# Reading a nanobody interface on a lipoyl-binding domain

The surface that this nanobody covers is a patch of β-strands, flanked by the target's N-terminus and a glutamate-rich loop. It offers hydrophobic side chains, exposed backbone and several negative charges. The target is a lipoyl-binding domain-containing protein, possibly just one domain of it. All structures and binding outcomes here are computed predictions, and none comes from an experiment.

Target sequence: MPFMYELTLAPGEPEYTFVQQLVPVGTLVSTGQPVATLTDGAMEYHVPAPRQGLIVQWFVEHGGRVAGNDGLARIVCEGEAEEVPPASPMRLG

Starting nanobody: QWQLVESGGGLVQAGGSLRLSCTASGFTFSESFMGWYRQTAGNEREWVAAISPDGSAAYADSVKGRFTISRDNAKNTVYLQMNSLKPEDTAVYYCAAADLRRRVRVSGIDYWGQGTPVTVSS

A model of the two together, with the target as the first chain:
Amino acid sequence: MPFMYELTLAPGEPEYTFVQQLVPVGTLVSTGQPVATLTDGAMEYHVPAPRQGLIVQWFVEHGGRVAGNDGLARIVCEGEAEEVPPASPMRLG
Amino acid sequence: QWQLVESGGGLVQAGGSLRLSCTASGFTFSESFMGWYRQTAGNEREWVAAISPDGSAAYADSVKGRFTISRDNAKNTVYLQMNSLKPEDTAVYYCAAADLRRRVRVSGIDYWGQGTPVTVSS
């Protein structure tokens, strides 16, 4: 059965600026696939999808501020509704 | 309040086409996720296609290139055009909807139709 989850940043993550969506609504993403770019002003980071699914909504746009526990997107995935772990941004470079 | 009514199912020969419709009432259709799912006997429902409020569409690999999902927000209707049908497409097809305005961390899909049977004969 399908369910929806919010893609959230892990608790304790600092504040970032949202740089861009890497994929549009309607994209089927794989577990671990980068879906967004964030910056802390010095470095850029990718946000990996915690679980395979279909992106159906974005909550943030370029320039938005996001921090730990904030939701970035809504994803529809297959399986029984269950807790989906939050994402930890991965530094580029 | 939310109601979804599917139509357009039936019997068709392999290689043929069908167009399914799903008409929605009682909710804000233009801001809803809409999807098509199908189920064969003894199996769980599987995702077939989805369409976002802005018209962006996605498809399962098994139907990509053969099926097209579309929406008409003025008619509160989502369509599934099924071409080049194969016997393995035989299933009960369900329309599903979810209200994307509400923020929840995890939820099931809110609304389902009763299903429309499709049989593809060889």

Residues are numbered sequentially along each chain, not by an antibody scheme. In the starting model, the binder's CDR3 loop pairs its backbone with target Met4 and Glu6. Binder Phe33, in CDR1, rests on target Val56 and Val76, while the nanobody framework meets the target's N-terminus. Each step mutates the best design so far and is compared with it.

## Step 1: R105V

Binder Arg105, in CDR3, makes a backbone-to-backbone hydrogen bond with target Glu6 and a salt bridge with target Glu83. Valine here is predicted to be very harmful, and no reliable binding arrangement emerges. A short, neutral side chain cannot keep the salt bridge, which may be part of the cost.

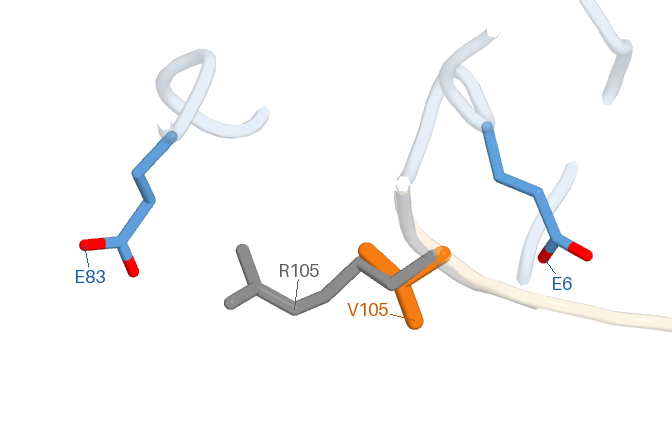
R105V beside target Glu6 and Glu83, with the old side chain gray, the new one orange and target residues blue. The close-ups each come from a single predicted structure, whose polar contacts are dashed; a bond that most other predictions lack is treated as absent in the text.

## Step 2: L100M + R105W

Binder Leu100, also in CDR3, lies against target Gln57 and hydrogen-bonds through its backbone to target Gln57 and Arg74. It becomes methionine, while binder Arg105, the partner of target Glu6 and Glu83, becomes tryptophan. Predicted affinity decreases sharply, and the nanobody's placement is uncertain. Losing arginine is a plausible cause, but the two mutations cannot be separated.

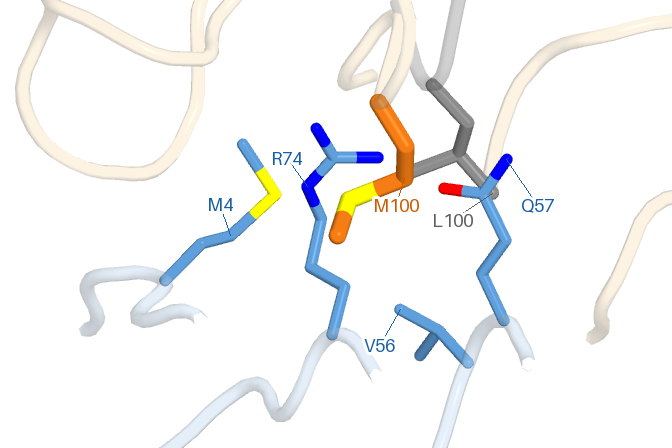
L100M laid onto the earlier design's pose, near target Met4, Val56, Gln57 and Arg74.

## Step 3: V106Q

In the binder's CDR3, Val106 touches target Phe3 and Glu82. Glutamine is expected to help, and this variant becomes the best design so far.

Gln106 lies against target Phe3, Tyr5 and Glu83 and hydrogen-bonds to the backbone of target Glu82 and Val84. Further hydrogen bonds appear between the binder's Trp47 backbone and target Glu78, and between binder Arg105 and the target's Val84 backbone. Glutamine probably suits this site because its carbon stem can meet the aromatic rings while its amide reaches the loop's backbone.

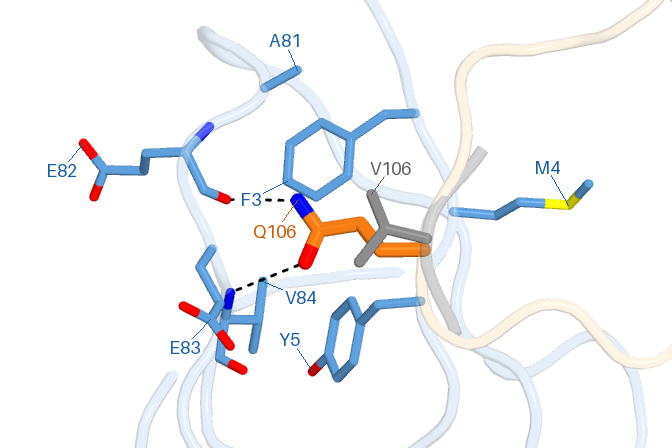
V106Q with target Phe3, Tyr5 and the stretch from Ala81 to Val84.

## Step 4: R102N

Binder Arg102, in CDR3, uses its backbone to hydrogen-bond to target Arg74. The change to asparagine is predicted to be harmless, with no clear gain, so it is not carried forward. Asn102 makes the same bond, which suggests that this contact does not need arginine's length or charge.

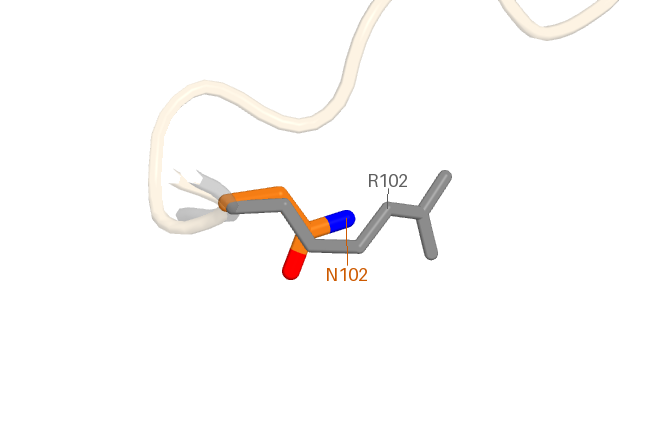
R102N, with no target residue close enough to be drawn.

## Step 5: Q106N

Binder Gln106 touches target Phe3, Tyr5 and Glu83 and bonds to the backbone of target Glu82 and Val84. Asparagine keeps the amide on a stem one carbon shorter. Predicted affinity decreases greatly, leaving no trustworthy model of the complex. Reach is the likely issue: the same functional group may be of little use if it stops short of its partners.

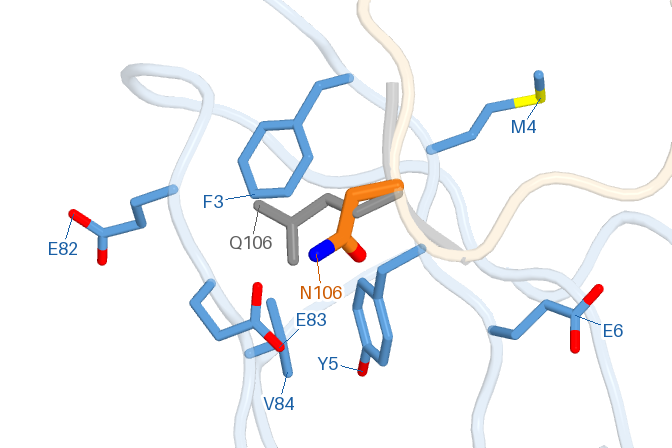
Q106N among target Phe3, Tyr5, Glu82, Glu83 and Val84.

## Step 6: S52R + R102L

Binder Ser52, in CDR2, only grazes target Val25 and Val56, and binder Arg102 has its backbone bond to target Arg74. Together these mutations are expected to hurt badly, and the complex cannot be modelled with confidence. A large charged group may fit poorly beside two valines, though Leu102 could also be responsible.

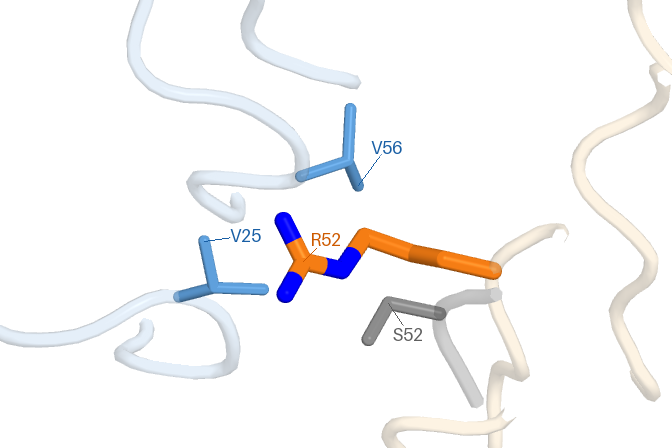
S52R next to target Val25 and Val56.

## Step 7: Q106M

Methionine replaces binder Gln106, which spans the target's Phe3 and Tyr5 rings and the backbone of its Glu82 and Val84. The mutation is predicted to be harmful.

Met106 still contacts target Phe3, Tyr5, Glu82 and Glu83, but the amide's hydrogen bonds are gone. So are the bonds that binder Trp47 and Arg105 gain in step 3. A similar length seems enough to preserve the packing, while the full benefit appears to need a polar tip.

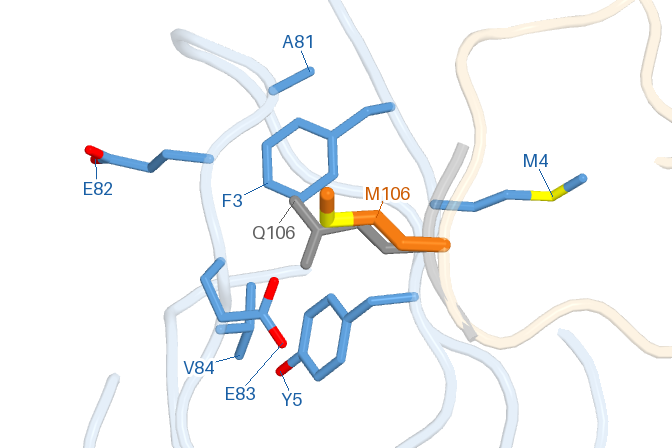
Q106M with target Phe3, Tyr5, Glu82, Glu83 and Val84.

## Step 8: V104S

Binder Val104, in CDR3, hydrogen-bonds through its backbone to target Glu6. With serine, predicted affinity is essentially unchanged, and valine stays. Ser104 keeps the bond; elsewhere, binder Leu100 gains contact with target Val56, and binder Arg105 loses its bond to target Val84. As in step 4, a contact made by the main chain seems to leave some freedom in the side chain.

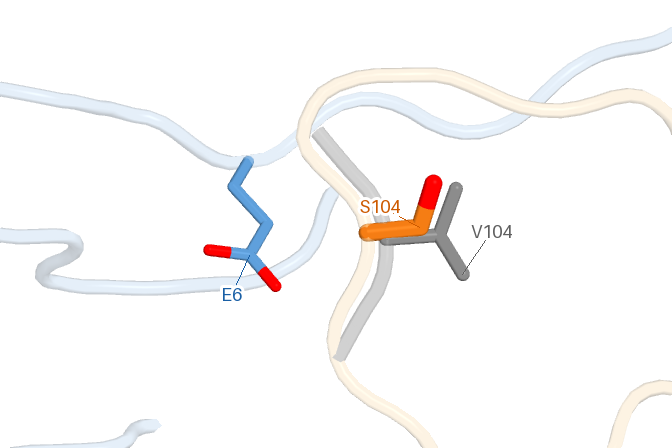
V104S beside target Glu6.

## Step 9: R102W + Q106W

Tryptophan replaces both binder Arg102, whose backbone bonds to target Arg74, and binder Gln106, which sits between the target's Phe3, Tyr5 and acidic loop. The pair is predicted to be very harmful and yields no dependable structure. A bulky indole may be unable to fit as glutamine does, but an effect at position 102 cannot be excluded.

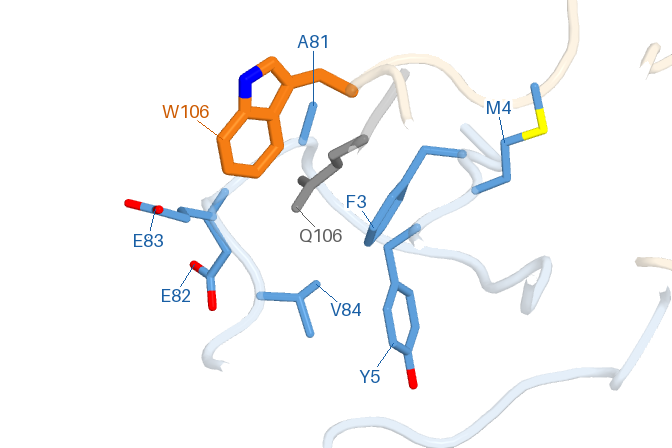
Q106W laid onto the earlier design's pose, with target Phe3, Tyr5 and Ala81 to Val84.

## Step 10: R105H

In the best design so far, binder Arg105 pairs its backbone with target Glu6, also bonds to the backbone of target Glu6 and Val84, and leans on target Thr8. Histidine is expected to hurt.

His105 retains only the backbone pairing, and binder Trp47 loses contact with target Leu54. Histidine is shorter and mostly neutral, so it probably cannot reach the same partners or complement the acidic surroundings as well.

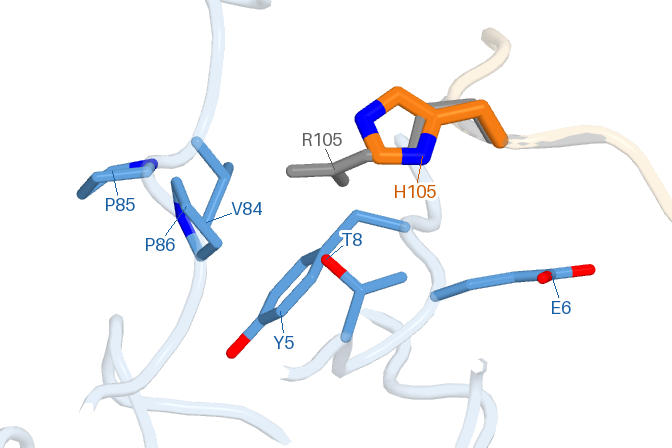
R105H near target Tyr5, Glu6, Thr8 and Val84.

## Step 11: F33P

The ring of binder Phe33 covers target Val56 and Val76. Proline brings a large decrease in predicted affinity, with no convincing bound arrangement. Removing the ring probably uncovers this hydrophobic patch, and proline's constrained backbone may also distort CDR1.

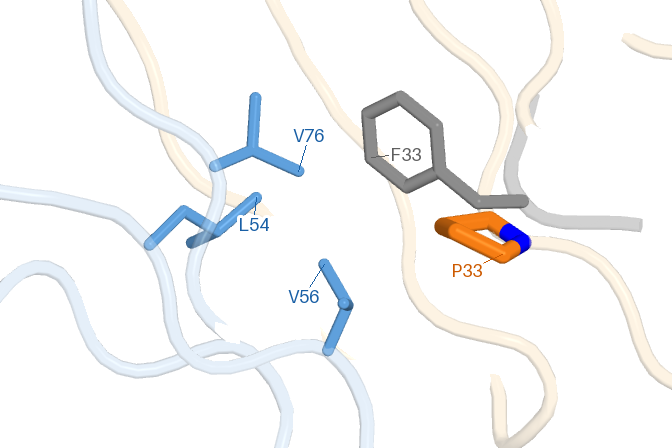
F33P facing target Leu54, Val56 and Val76.

## Step 12: A57H + R105V

Binder Ala57, in CDR2, has only a glancing contact with target Gly26, whereas binder Arg105 engages target Glu6, Thr8 and Val84. This combination is predicted to be harmful.

His57 remains at the margin, Val105 keeps just the backbone pairing with target Glu6, and binder Ile109 loses contact with target Phe3. Given step 1, the missing arginine is the likelier cause. The complex can still be modelled this time, perhaps because Gln106 helps hold CDR3 in place.

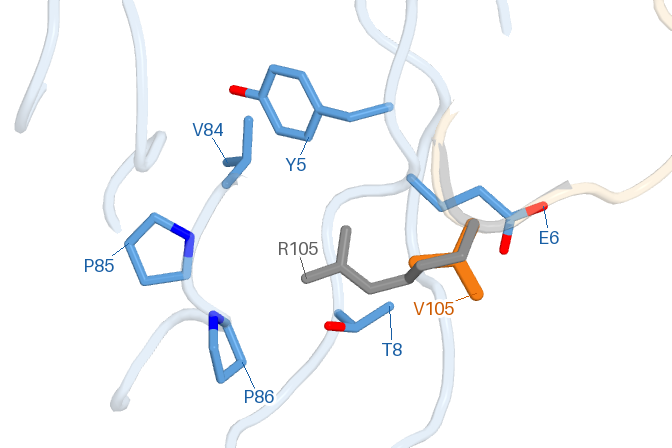
R105V near target Tyr5, Glu6, Thr8 and Val84.

## Step 13: Q106G + I109F

Binder Gln106 links the target's Phe3 and Tyr5 to its acidic loop, and binder Ile109, further along CDR3, rests on target Pro2, Phe3 and Val76. Predicted affinity decreases steeply when both change, and the binding geometry becomes unreliable. Glycine removes a well-connected side chain and phenylalanine may crowd its neighbours; either or both could matter.

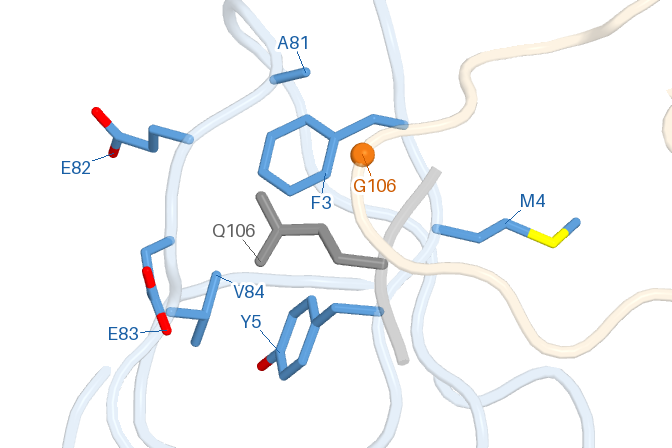
Q106G with target Phe3, Tyr5, Glu82, Glu83 and Val84.

## Step 14: F33I + R105Y

These mutations alter binder Phe33, over target Val56 and Val76, and binder Arg105, beside target Glu6, Thr8 and Val84. They are expected to hurt severely, and there is no credible complex to inspect. Isoleucine may cover the valines less well than a flat ring, and tyrosine is unlikely to reproduce arginine's bonds, but the share of each is unknown.

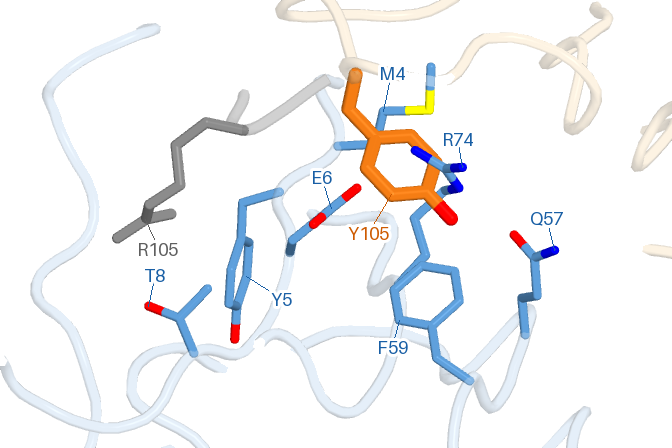
R105Y laid onto the earlier design's pose, with target Glu6, Thr8, Gln57, Phe59 and Arg74.

## Step 15: F33Y

Tyrosine adds a hydroxyl to binder Phe33, the ring that lies on target Val56 and Val76. Predicted affinity increases, so F33Y joins V106Q in the best design so far.

Tyr33 covers the same two valines, and binder Leu100 gains contact with target Val56. Meanwhile, binder Trp47, Ala58 and Ile109 lose their respective contacts with target Leu54, Gly26 and Phe3. No hydrogen bond appears for the hydroxyl, and these contacts do not explain the gain.

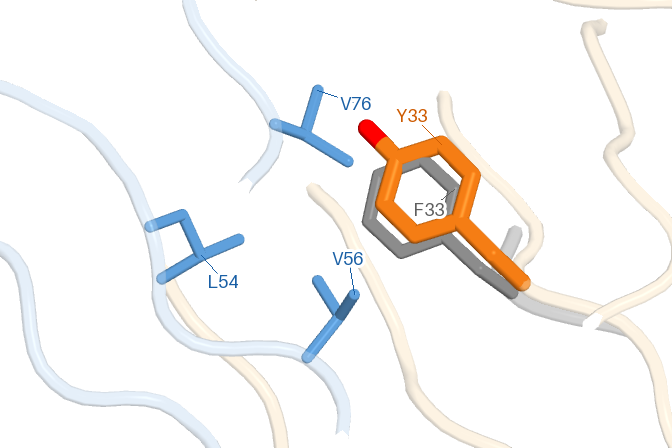
F33Y facing target Leu54, Val56 and Val76.

## Step 16: L100F

Binder Leu100 now nestles against target Val56 and Gln57, with its backbone bonded to target Gln57 and Arg74. Phenylalanine is predicted to be strongly harmful, leaving the nanobody's position unresolved. Although both residues are hydrophobic, the larger, rigid ring may not fit without disturbing those backbone bonds.

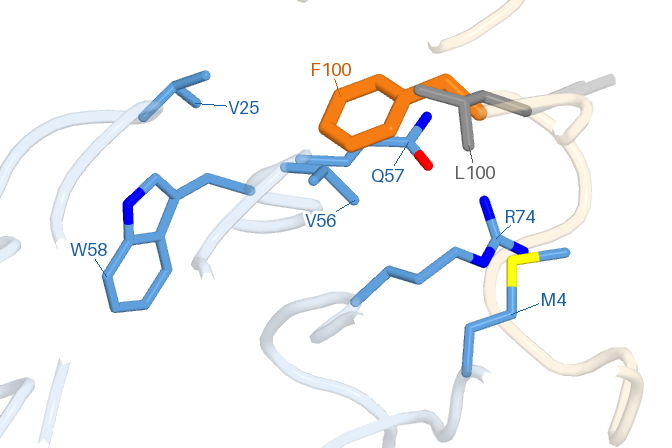
L100F laid onto the earlier design's pose, near target Met4, Val56, Gln57 and Arg74.

## Step 17: S52L + G108D

Binder Ser52 brushes target Val25 and Val56, and binder Gly108, in CDR3, scarcely meets target Pro2, Phe3 and Met4. The pair is predicted to be helpful, and both mutations are kept.

Leu52 settles against the two valines, while Asp108 only skims target Pro2, Phe3 and Ala81. Binder Arg105 gains a hydrogen bond to target Thr8, and binder Ile109 pairs its backbone with target Pro2 and regains target Phe3. Binder Ser56 and Leu100 lose packing against target Val25 and Gln57, respectively. Leucine's hydrophobic fit is an appealing explanation, but Asp108 may adjust CDR3, and neither mutation is tested alone.

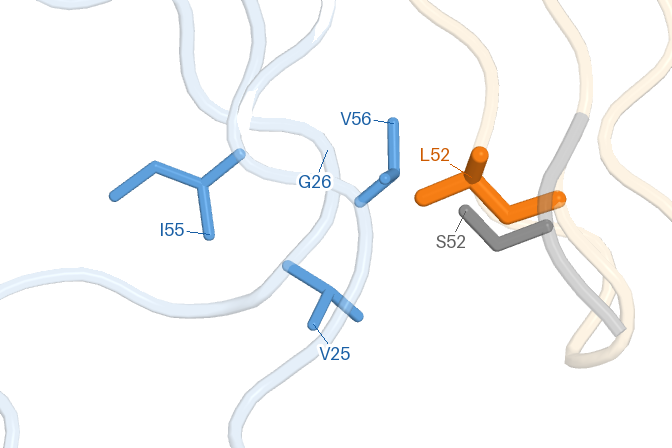
S52L with target Val25, Gly26, Ile55 and Val56.

## The best design overall

The highest-ranked variant carries F33Y + S52L + V106Q + G108D. Its predicted binding is far better than that of the starting design, and its interface is modelled with confidence.

Final sequence: QWQLVESGGGLVQAGGSLRLSCTASGFTFSESYMGWYRQTAGNEREWVAAILPDGSAAYADSVKGRFTISRDNAKNTVYLQMNSLKPEDTAVYYCAAADLRRRVRQSDIDYWGQGTPVTVSS

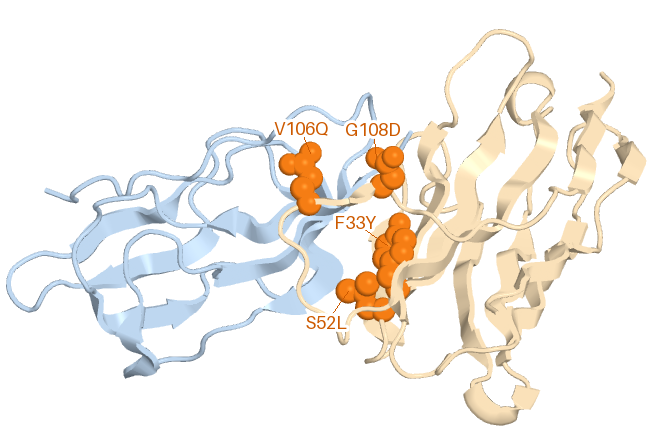
The whole final complex, with the target pale blue, the binder pale orange and side chains that differ from the start as orange spheres.

## What this target wants from a binder

The predictions favor a CDR3 that lies along the target's N-terminal segment, with binder Arg105, Ser107 and Ile109 pairing backbone to backbone with target Glu6, Met4 and Pro2. Two long, polar side chains appear to secure it. Binder position 105 favors arginine, as every variant lacking it is predicted to bind less well. Position 106 favors glutamine, which can both touch target Phe3 and Tyr5 and hydrogen-bond to the acidic loop's backbone.

Over target Val25, Val56 and Val76, the predictions favor hydrophobic groups of the appropriate shape. On the binder, that means an aromatic ring at 33, preferably tyrosine, and leucine at 100. Leucine at 52 is also favored, with the caveat that it is assessed only alongside Asp108.

Binder positions 102 and 104 contact the target through their backbones and tolerate asparagine and serine, respectively, without predicted gain. The models argue against replacing Arg105, shortening Gln106 or removing its amide, and placing proline at 33 or phenylalanine at 100. Arginine at 52, isoleucine at 33, methionine at 100, leucine or tryptophan at 102, and phenylalanine at 109 deserve caution, although each appears only in an unfavorable double mutant.